Researcher: The target is the ATP synthase epsilon chain from Candidatus Curtissbacteria: MALHLQIITPEKIVFDDEVEQVGLPTTTGQITILEKHADLVTQIEPGEIFLEKNHRVARVAAGFGFARVGKDSVKVLVDLATPEEEIEEKKIEEAKRQAEEAIKQKHALSEEEYATAAANLQKALVQLKIKRRHRRV

The starting nanobody is: EVQLVESGGGLVQPGGSLRLSCAASGYNFGFYSPGWYRQAPGKGREFVAAISSGGSTEYADSVKGRFTISRDNSKNTVYLQMNSLRAEDTAVYYCAASLLLDGPPDYWGQGTQVTVSS

Co-folded model of the target and the binder:
Amino acid sequence: MALHLQIITPEKIVFDDEVEQVGLPTTTGQITILEKHADLVTQIEPGEIFLEKNHRVARVAAGFGFARVGKDSVKVLVDLATPEEEIEEKKIEEAKRQAEEAIKQKHALSEEEYATAAANLQKALVQLKIKRRHRRV
Amino acid sequence: EVQLVESGGGLVQPGGSLRLSCAASGYNFGFYSPGWYRQAPGKGREFVAAISSGGSTEYADSVKGRFTISRDNSKNTVYLQMNSLRAEDTAVYYCAASLLLDGPPDYWGQGTQVTVSS
Repeated sequence: MALHLQIITPEKIVFDDEVEQVGLPTTTGQITILEKHADLVTQIEPGEIFLEKNHRVARVAAGFGFARVGKDSVKVLVDLATPEEEIEEKKIEEAKRQAEEAIKQKHALSEEEYATAAANLQKALVQLKIKRRHRRV
Repeated sequence: EVQLVESGGGLVQPGGSLRLSCAASGYNFGFYSPGWYRQAPGKGREFVAAISSGGSTEYADSVKGRFTISRDNSKNTVYLQMNSLRAEDTAVYYCAASLLLDGPPDYWGQGTQVTVSS
């Protein structure tokens, strides 16, 4: 028996298929969901979703959001979901640099603008770390 | 960017207690989950404790019930309360900060020595 996993952003459905397990980066820690898990609603923070299908592991960079775990299903609603193979390192480095520059000007930013820049930086850092996990320096 | 400075190490008798502090700095420290690792002579670094953004704690089996991790967000400080210390707890203790919850730490402090000996 498998779990039905959906990973959804405001723009599109990123993943919608059966999996053996899924790992979620939650505010209470990294949790792993298998079939027949108890019902759960949890807050997602930027981090790594991993999933196992046909004995293969795939990884997805996640932003902020929520997950709903049901009996045989998991629905993940996040503001960012980028599969590892789709992460364009140079593009994310530019996004990181832009967010860092915006944060340096915090005296000119509203609280909302600062929070947005900080959120963008956190998501960029997560994407870069996921892309680079096999490069140790 | 993130800087971690440990304090509170020292010499203590078996059964005694110590409280380690980790002062954190850096505007982006809040992106990271803090934790404690330790390294005994001739061994690799091993996980001790971590605390999530929501306040949930995790401990290595060897320290459960004896050690308590906590944080004071107003002071940007993470603590490790170590009770019922044993000779096996002798190590350099490192504060660490991790961006990915199940990945290796991204930042380390310099370490503070804890020695448990009669």

Modeller: Every structure and outcome here comes from computational prediction, with nothing measured in an assay.

Researcher: Numbering sequentially along each chain, what does D106→Y in the binder's CDR3 do?

Modeller: It is predicted to be strongly deleterious. D106 forms a salt bridge with target K129, which neutral tyrosine cannot do. The variant has no reliable pose, so the lost charge pairing is only a likely cause.

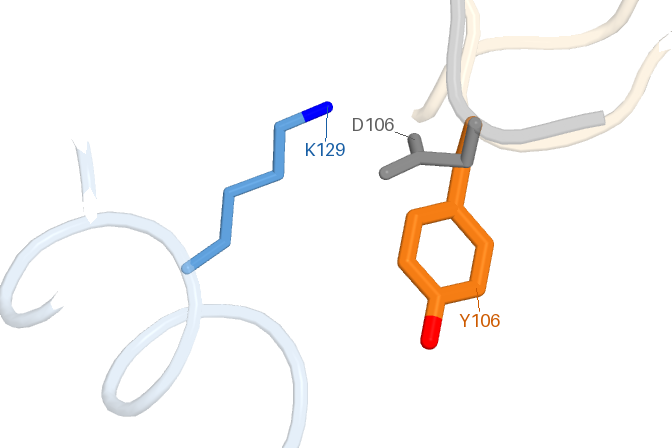
D106→Y overlaid on the earlier pose near target K129, with the old side chain gray, the new one orange and target residues blue. Each close-up shows one of several predicted models, with close polar atoms joined by dashes; the description keeps to bonds found in a majority of the models.

Researcher: And L100→G, in the same loop?

Modeller: That underperforms badly in silico. L100 nestles against target G47 and the helical residues V126, K129 and I130. Glycine removes the side chain that does this packing, which may be why the variant cannot be placed with confidence.

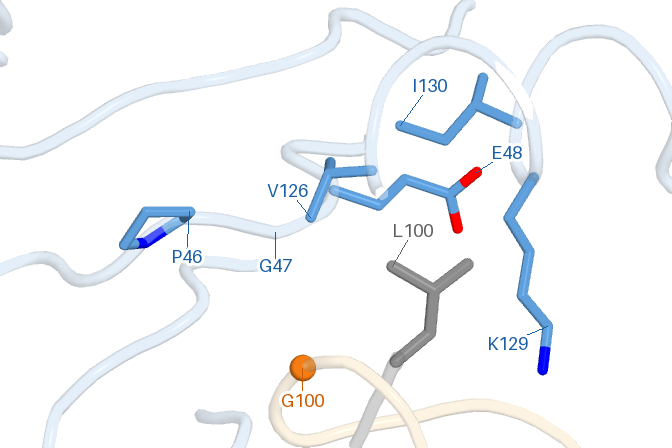
L100→G overlaid on the earlier pose, among target G47, V126, K129 and I130.

Researcher: What about Y32→N + L99→Y, in CDR1 and CDR3?

Modeller: The pair is predicted to be highly deleterious. Y32 only grazes target L125, whereas L99 lies against L125, V126 and K129. Tyrosine may be too bulky there, but the variant's pose is uncertain and neither mutation can be blamed alone.

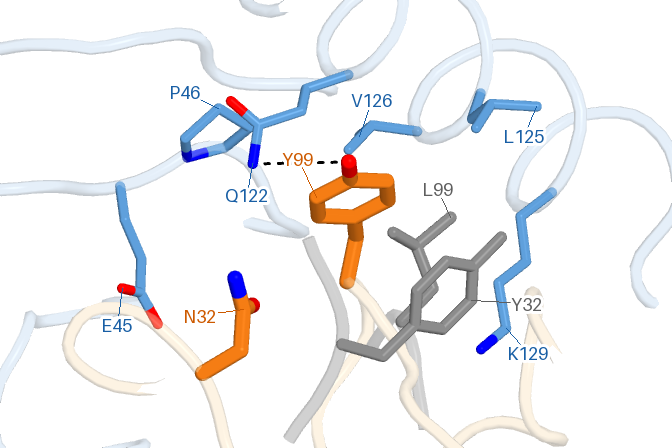
Y32→N + L99→Y, with target Q122, L125, V126 and K129.

Researcher: How does L100→F fare?

Modeller: It underperforms by a wide margin in silico, with no dependable pose. Phenylalanine is still hydrophobic, so together with the glycine result this suggests that the space between target G47 and the helix needs leucine's size and shape.

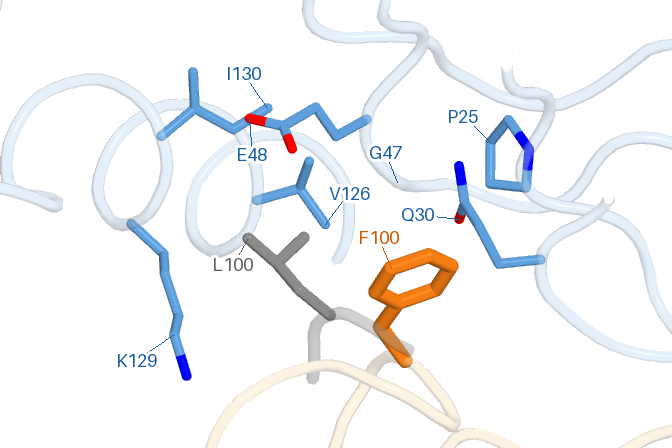
L100→F overlaid on the earlier pose, with target G47, E48, V126, K129 and I130.

Researcher: What happens with N28→T in CDR1?

Modeller: It greatly outperforms the starting design in silico and becomes the working design. The binder's N28 brushes target L125, and the threonine just as lightly brushes L121. Such marginal contacts do not explain the gain, though a beta-branched residue might help shape the loop.

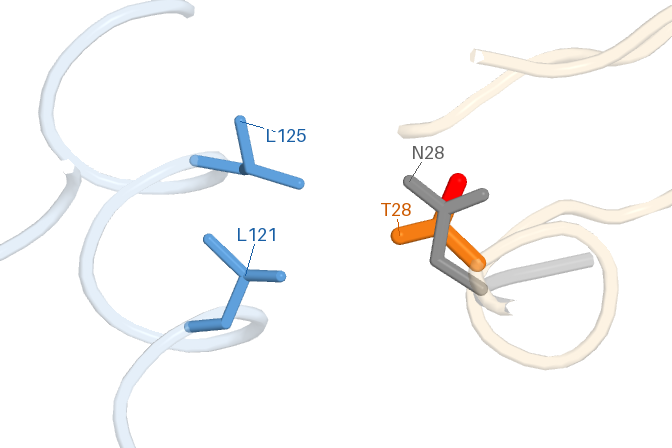
N28→T beside target L121 and L125.

Researcher: With that carried forward, what does D102→Y in CDR3 do?

Modeller: The prediction is strongly deleterious. Both aspartate and tyrosine rest against target Q30, and binder L99 gains packing on target K129. The mutation trades a small charged group for a large ring, but the contacts show no clear reason for the loss.

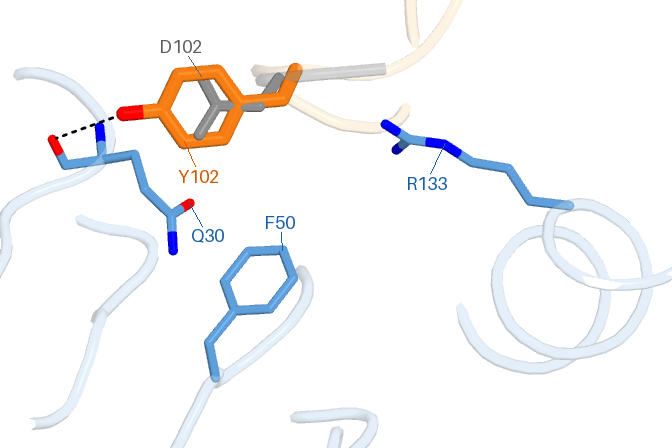
D102→Y with target Q30, F50 and R133.

Researcher: And S53→H in CDR2?

Modeller: It is predicted to be neutral and is not kept. S53 hydrogen-bonds to target E45 and the T27 backbone. Histidine still bonds to E45 and also packs against E45 and F64. Binder G54 switches its backbone bond from T27 to E45, and S56 and L99 gain packing, while L101 loses contact with target G29 and Q30. The gains and losses may cancel.

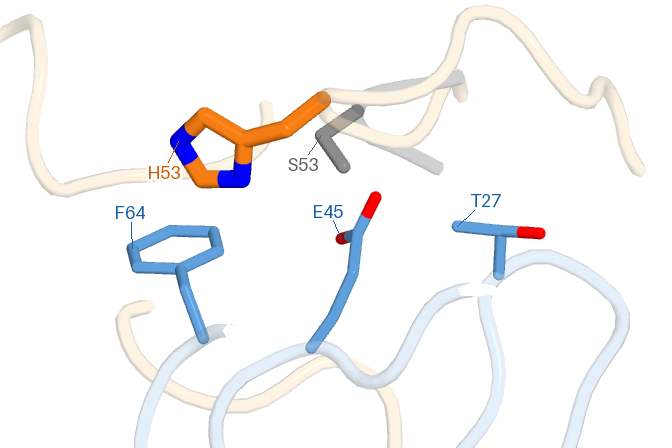
S53→H with target T27, E45 and F64.

Researcher: What does L99→Q do in CDR3?

Modeller: In silico it underperforms severely. In the working design, L99 sits on target L125 and V126, a nonpolar stretch of helix. Glutamine's polar amide probably suits that surface poorly, although there is no trustworthy pose to show it.

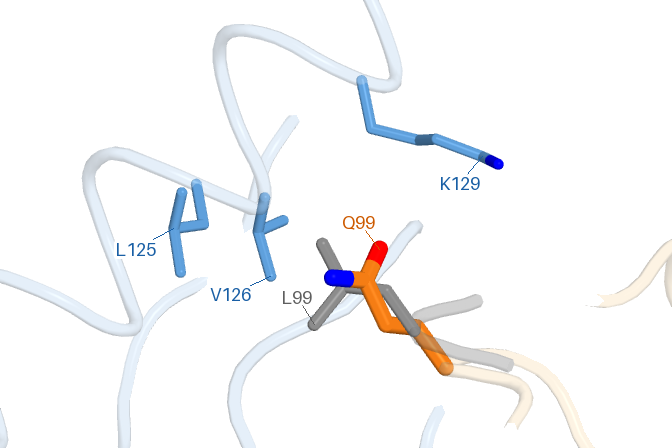
L99→Q overlaid on the earlier pose, near target L125, V126 and K129.

Researcher: How about Y27→I in CDR1?

Modeller: This is predicted to be very deleterious. The binder's Y27 lies against target I103 and L121. Isoleucine is hydrophobic but shorter and branched, so it may fail to span them. The modelled complex becomes uncertain.

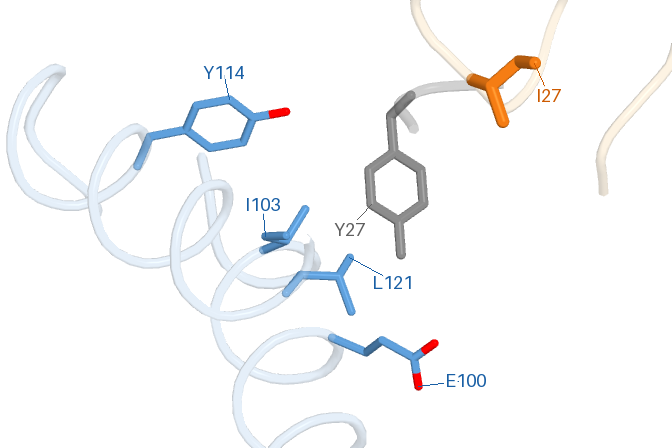
Y27→I overlaid on the earlier pose, with target E100, I103, Y114 and L121.

Researcher: And S56→Y in CDR2?

Modeller: The predicted effect is neutral, so serine stays. Either residue touches target T28, and the ring finds no new partner. This position appears to have room for bulk without rewarding it.

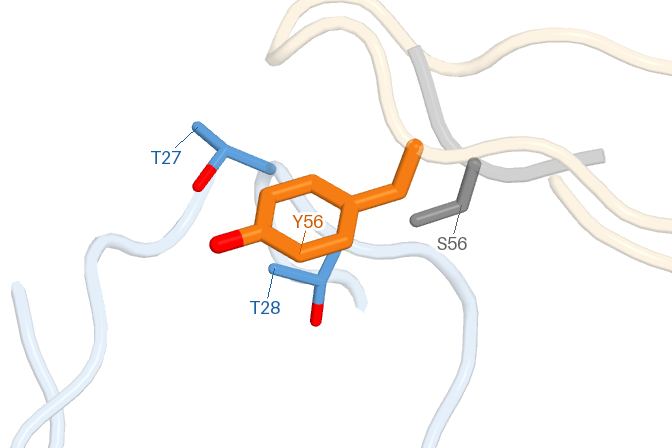
S56→Y beside target T27 and T28.

Researcher: What comes of D106→E?

Modeller: It heavily underperforms the working design in silico and yields no reliable pose. Glutamate keeps the charge that pairs with target K129 but adds a methylene group. Since tyrosine also fares poorly, the position seems to depend on aspartate's short reach, and charge alone is not enough.

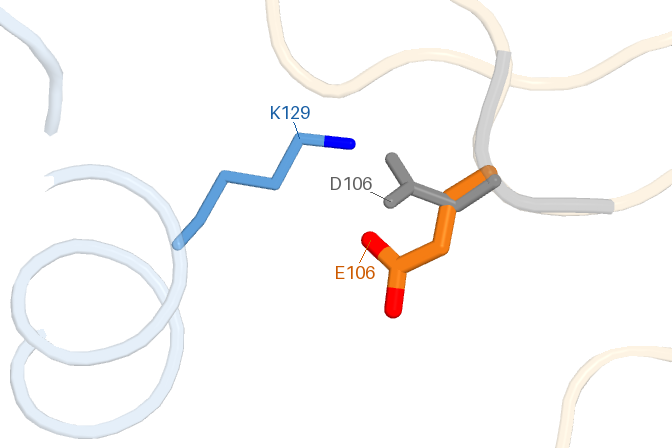
D106→E overlaid on the earlier pose, next to target K129.

Researcher: What about G54→D in CDR2?

Modeller: A large deleterious effect is predicted. G54 makes a backbone-to-backbone hydrogen bond with target T27. A charged side chain could crowd that close approach or disfavor a turn that glycine allows, but the variant's placement is too doubtful to tell.

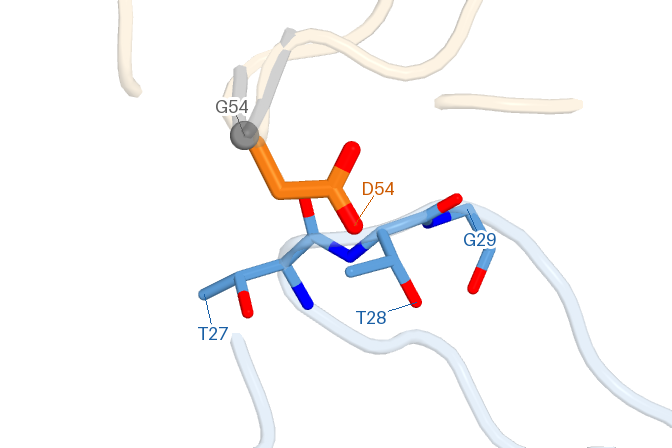
G54→D overlaid on the earlier pose, by target T27, T28 and G29.

Researcher: How does the binder's Y27→F compare?

Modeller: It underperforms sharply in silico, again without a dependable pose. Phenylalanine keeps the ring and lacks only the hydroxyl, so tyrosine's packing on target I103 and L121 does not explain the result. Taken with isoleucine, it suggests that the whole tyrosine matters.

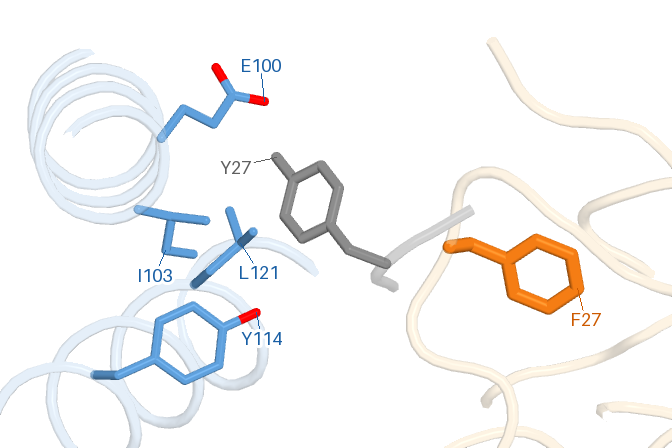
Y27→F overlaid on the earlier pose, with target E100, I103, Y114 and L121.

Researcher: And G103→D in CDR3?

Modeller: That is predicted to be beneficial, and it joins N28→T in the working design. Glycine has no consistent target contact, whereas aspartate packs against target R133 and forms a salt bridge with it. This pairing seems to outweigh both the nearby negative charge of target E48 and the loss of binder L100's contact with I130.

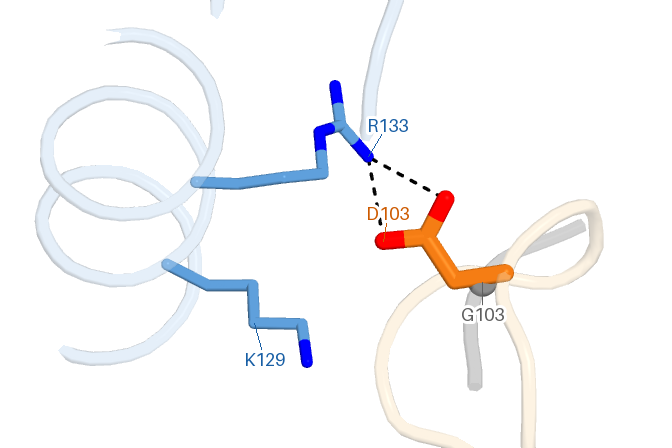
G103→D with target K129 and R133.

Researcher: What does D102→Y do on this background?

Modeller: It underperforms in silico. Aspartate's contact with target Q30 gives way to tyrosine packing on P25 and G29 and hydrogen-bonding to the T26 and G29 backbones. Meanwhile CDR2 gains contacts with target E45 and F64, but binder S52 and G54 lose their bonds to T27. The rearrangement may cost more than it returns.

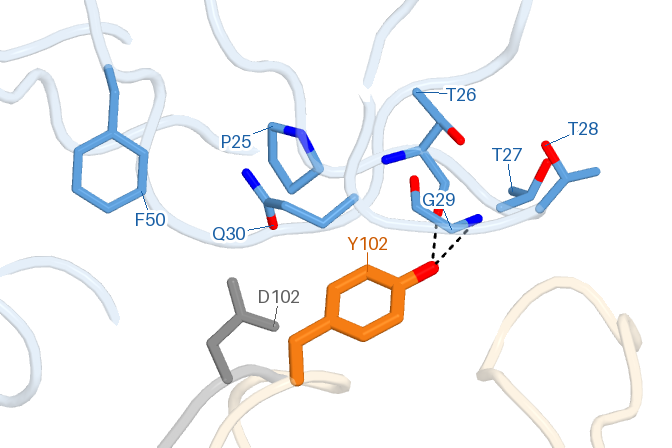
D102→Y with target P25, T26, T27, G29 and Q30.

Researcher: How about L101→G + D103→G in CDR3?

Modeller: Together they are predicted to be strongly deleterious, leaving the pose unresolved. They remove the leucine that rests on target G29 and Q30 and the aspartate that pairs with R133. An earlier working design holds its pose with G103, so losing the side chain at 101 probably adds substantial harm.

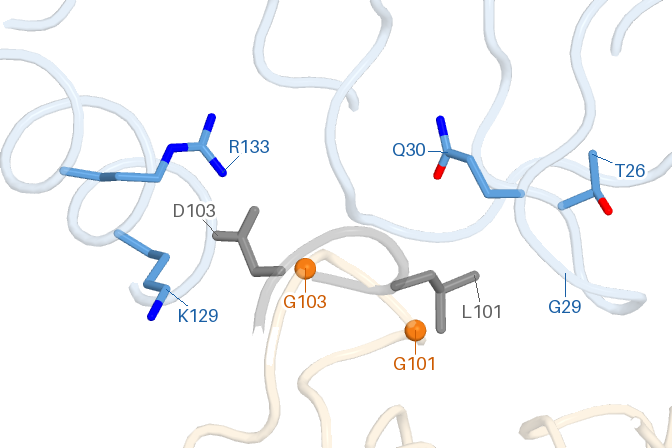
L101→G + D103→G overlaid on the earlier pose, with target G29, Q30, K129 and R133.

Researcher: And S53→H + L101→V, in CDR2 and CDR3?

Modeller: This variant outperforms the working design in silico, and both mutations are carried forward. Where serine hydrogen-bonds to target E45, H53 bonds to it through its backbone and packs against E45 and F64. V101 keeps leucine's contact with target G29, trades Q30 for P25 and E45, and forms a backbone-to-backbone bond with P46. Binder G54 shifts its bond from T27 to E45, S52 adds a bond to T27, and L100 reaches P46.

The smaller valine may let both loops settle closer to the target. Histidine alone is neutral on an earlier background, but valine never appears alone, so the credit belongs to the pair.

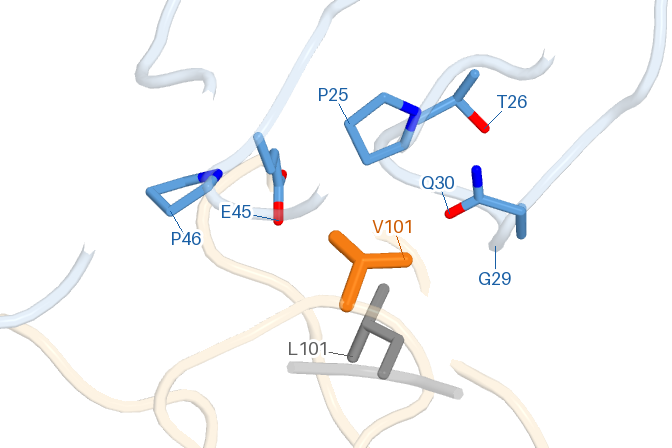
L101→V with target P25, G29, Q30, E45 and P46.

Researcher: With those in place, what does D102→Y do?

Modeller: It is predicted to be deleterious. D102 now touches target G29 and hydrogen-bonds to the Q30 backbone. Tyrosine instead packs on P25 and G29 and bonds to the T26 and G29 backbones. Although binder H53 and D103 gain contacts, S52 loses its bonds to target T27 and V101 loses P25. The ring may be competing with its neighbors for this loop.

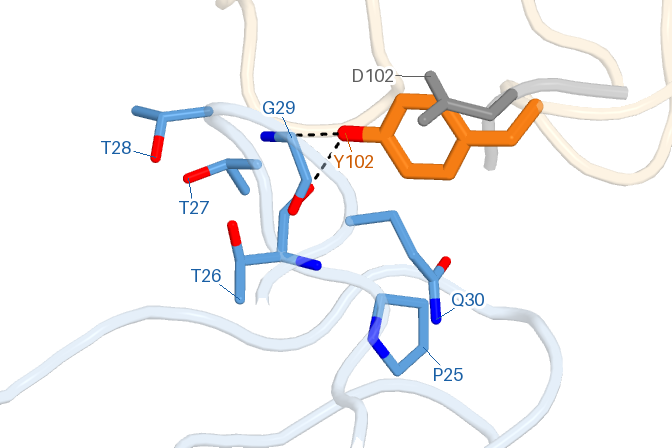
D102→Y among target P25, T26, T27, G29 and Q30.

Researcher: Which design comes out best overall?

Modeller: The one carrying N28→T + S53→H + L101→V + G103→D, which far outperforms the start in silico and has a confidently predicted interface.

Its sequence is: EVQLVESGGGLVQPGGSLRLSCAASGYTFGFYSPGWYRQAPGKGREFVAAISHGGSTEYADSVKGRFTISRDNSKNTVYLQMNSLRAEDTAVYYCAASLLVDDPPDYWGQGTQVTVSS

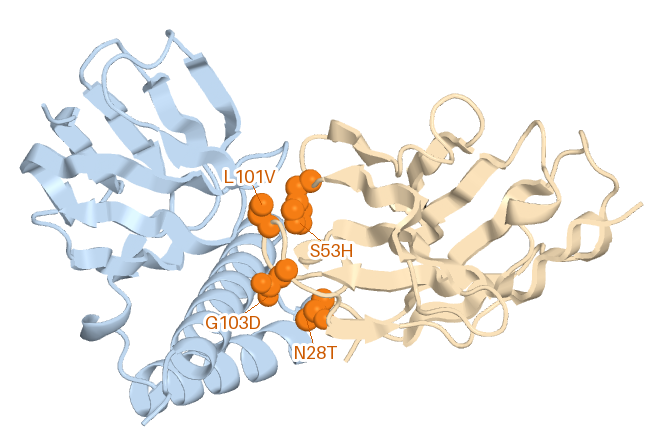
The whole final complex, with the target pale blue, the binder pale orange and side chains that differ from the start as orange spheres.

Researcher: What does this target want from a binder?

Modeller: The predictions favor closely fitted packing on its helices. Binder Y27 covers target I103 and L121, while F31, which is never varied, covers A118, L121, Q122 and L125. Leucines at 99 and 100 suit the patch around target V126. Threonine is favored at binder position 28, for reasons the contacts leave open.

Beside that patch, target K129 and R133 favor acidic partners, supplied by aspartates at binder positions 103 and 106. The target loops around T27 and E45 favor hydrogen bonds, many involving backbone, from compact S52, G54 and D102, along with H53 and V101 as a pair. Binder position 56 accepts serine or tyrosine.

The predictions argue against glycine at binder position 100 and probably 101, glutamine at 99, aspartate at 54, and aromatic rings at 100, 102 or 106. They also warn against assuming that similar residues are interchangeable here, since Y27→F and D106→E both carry large predicted penalties.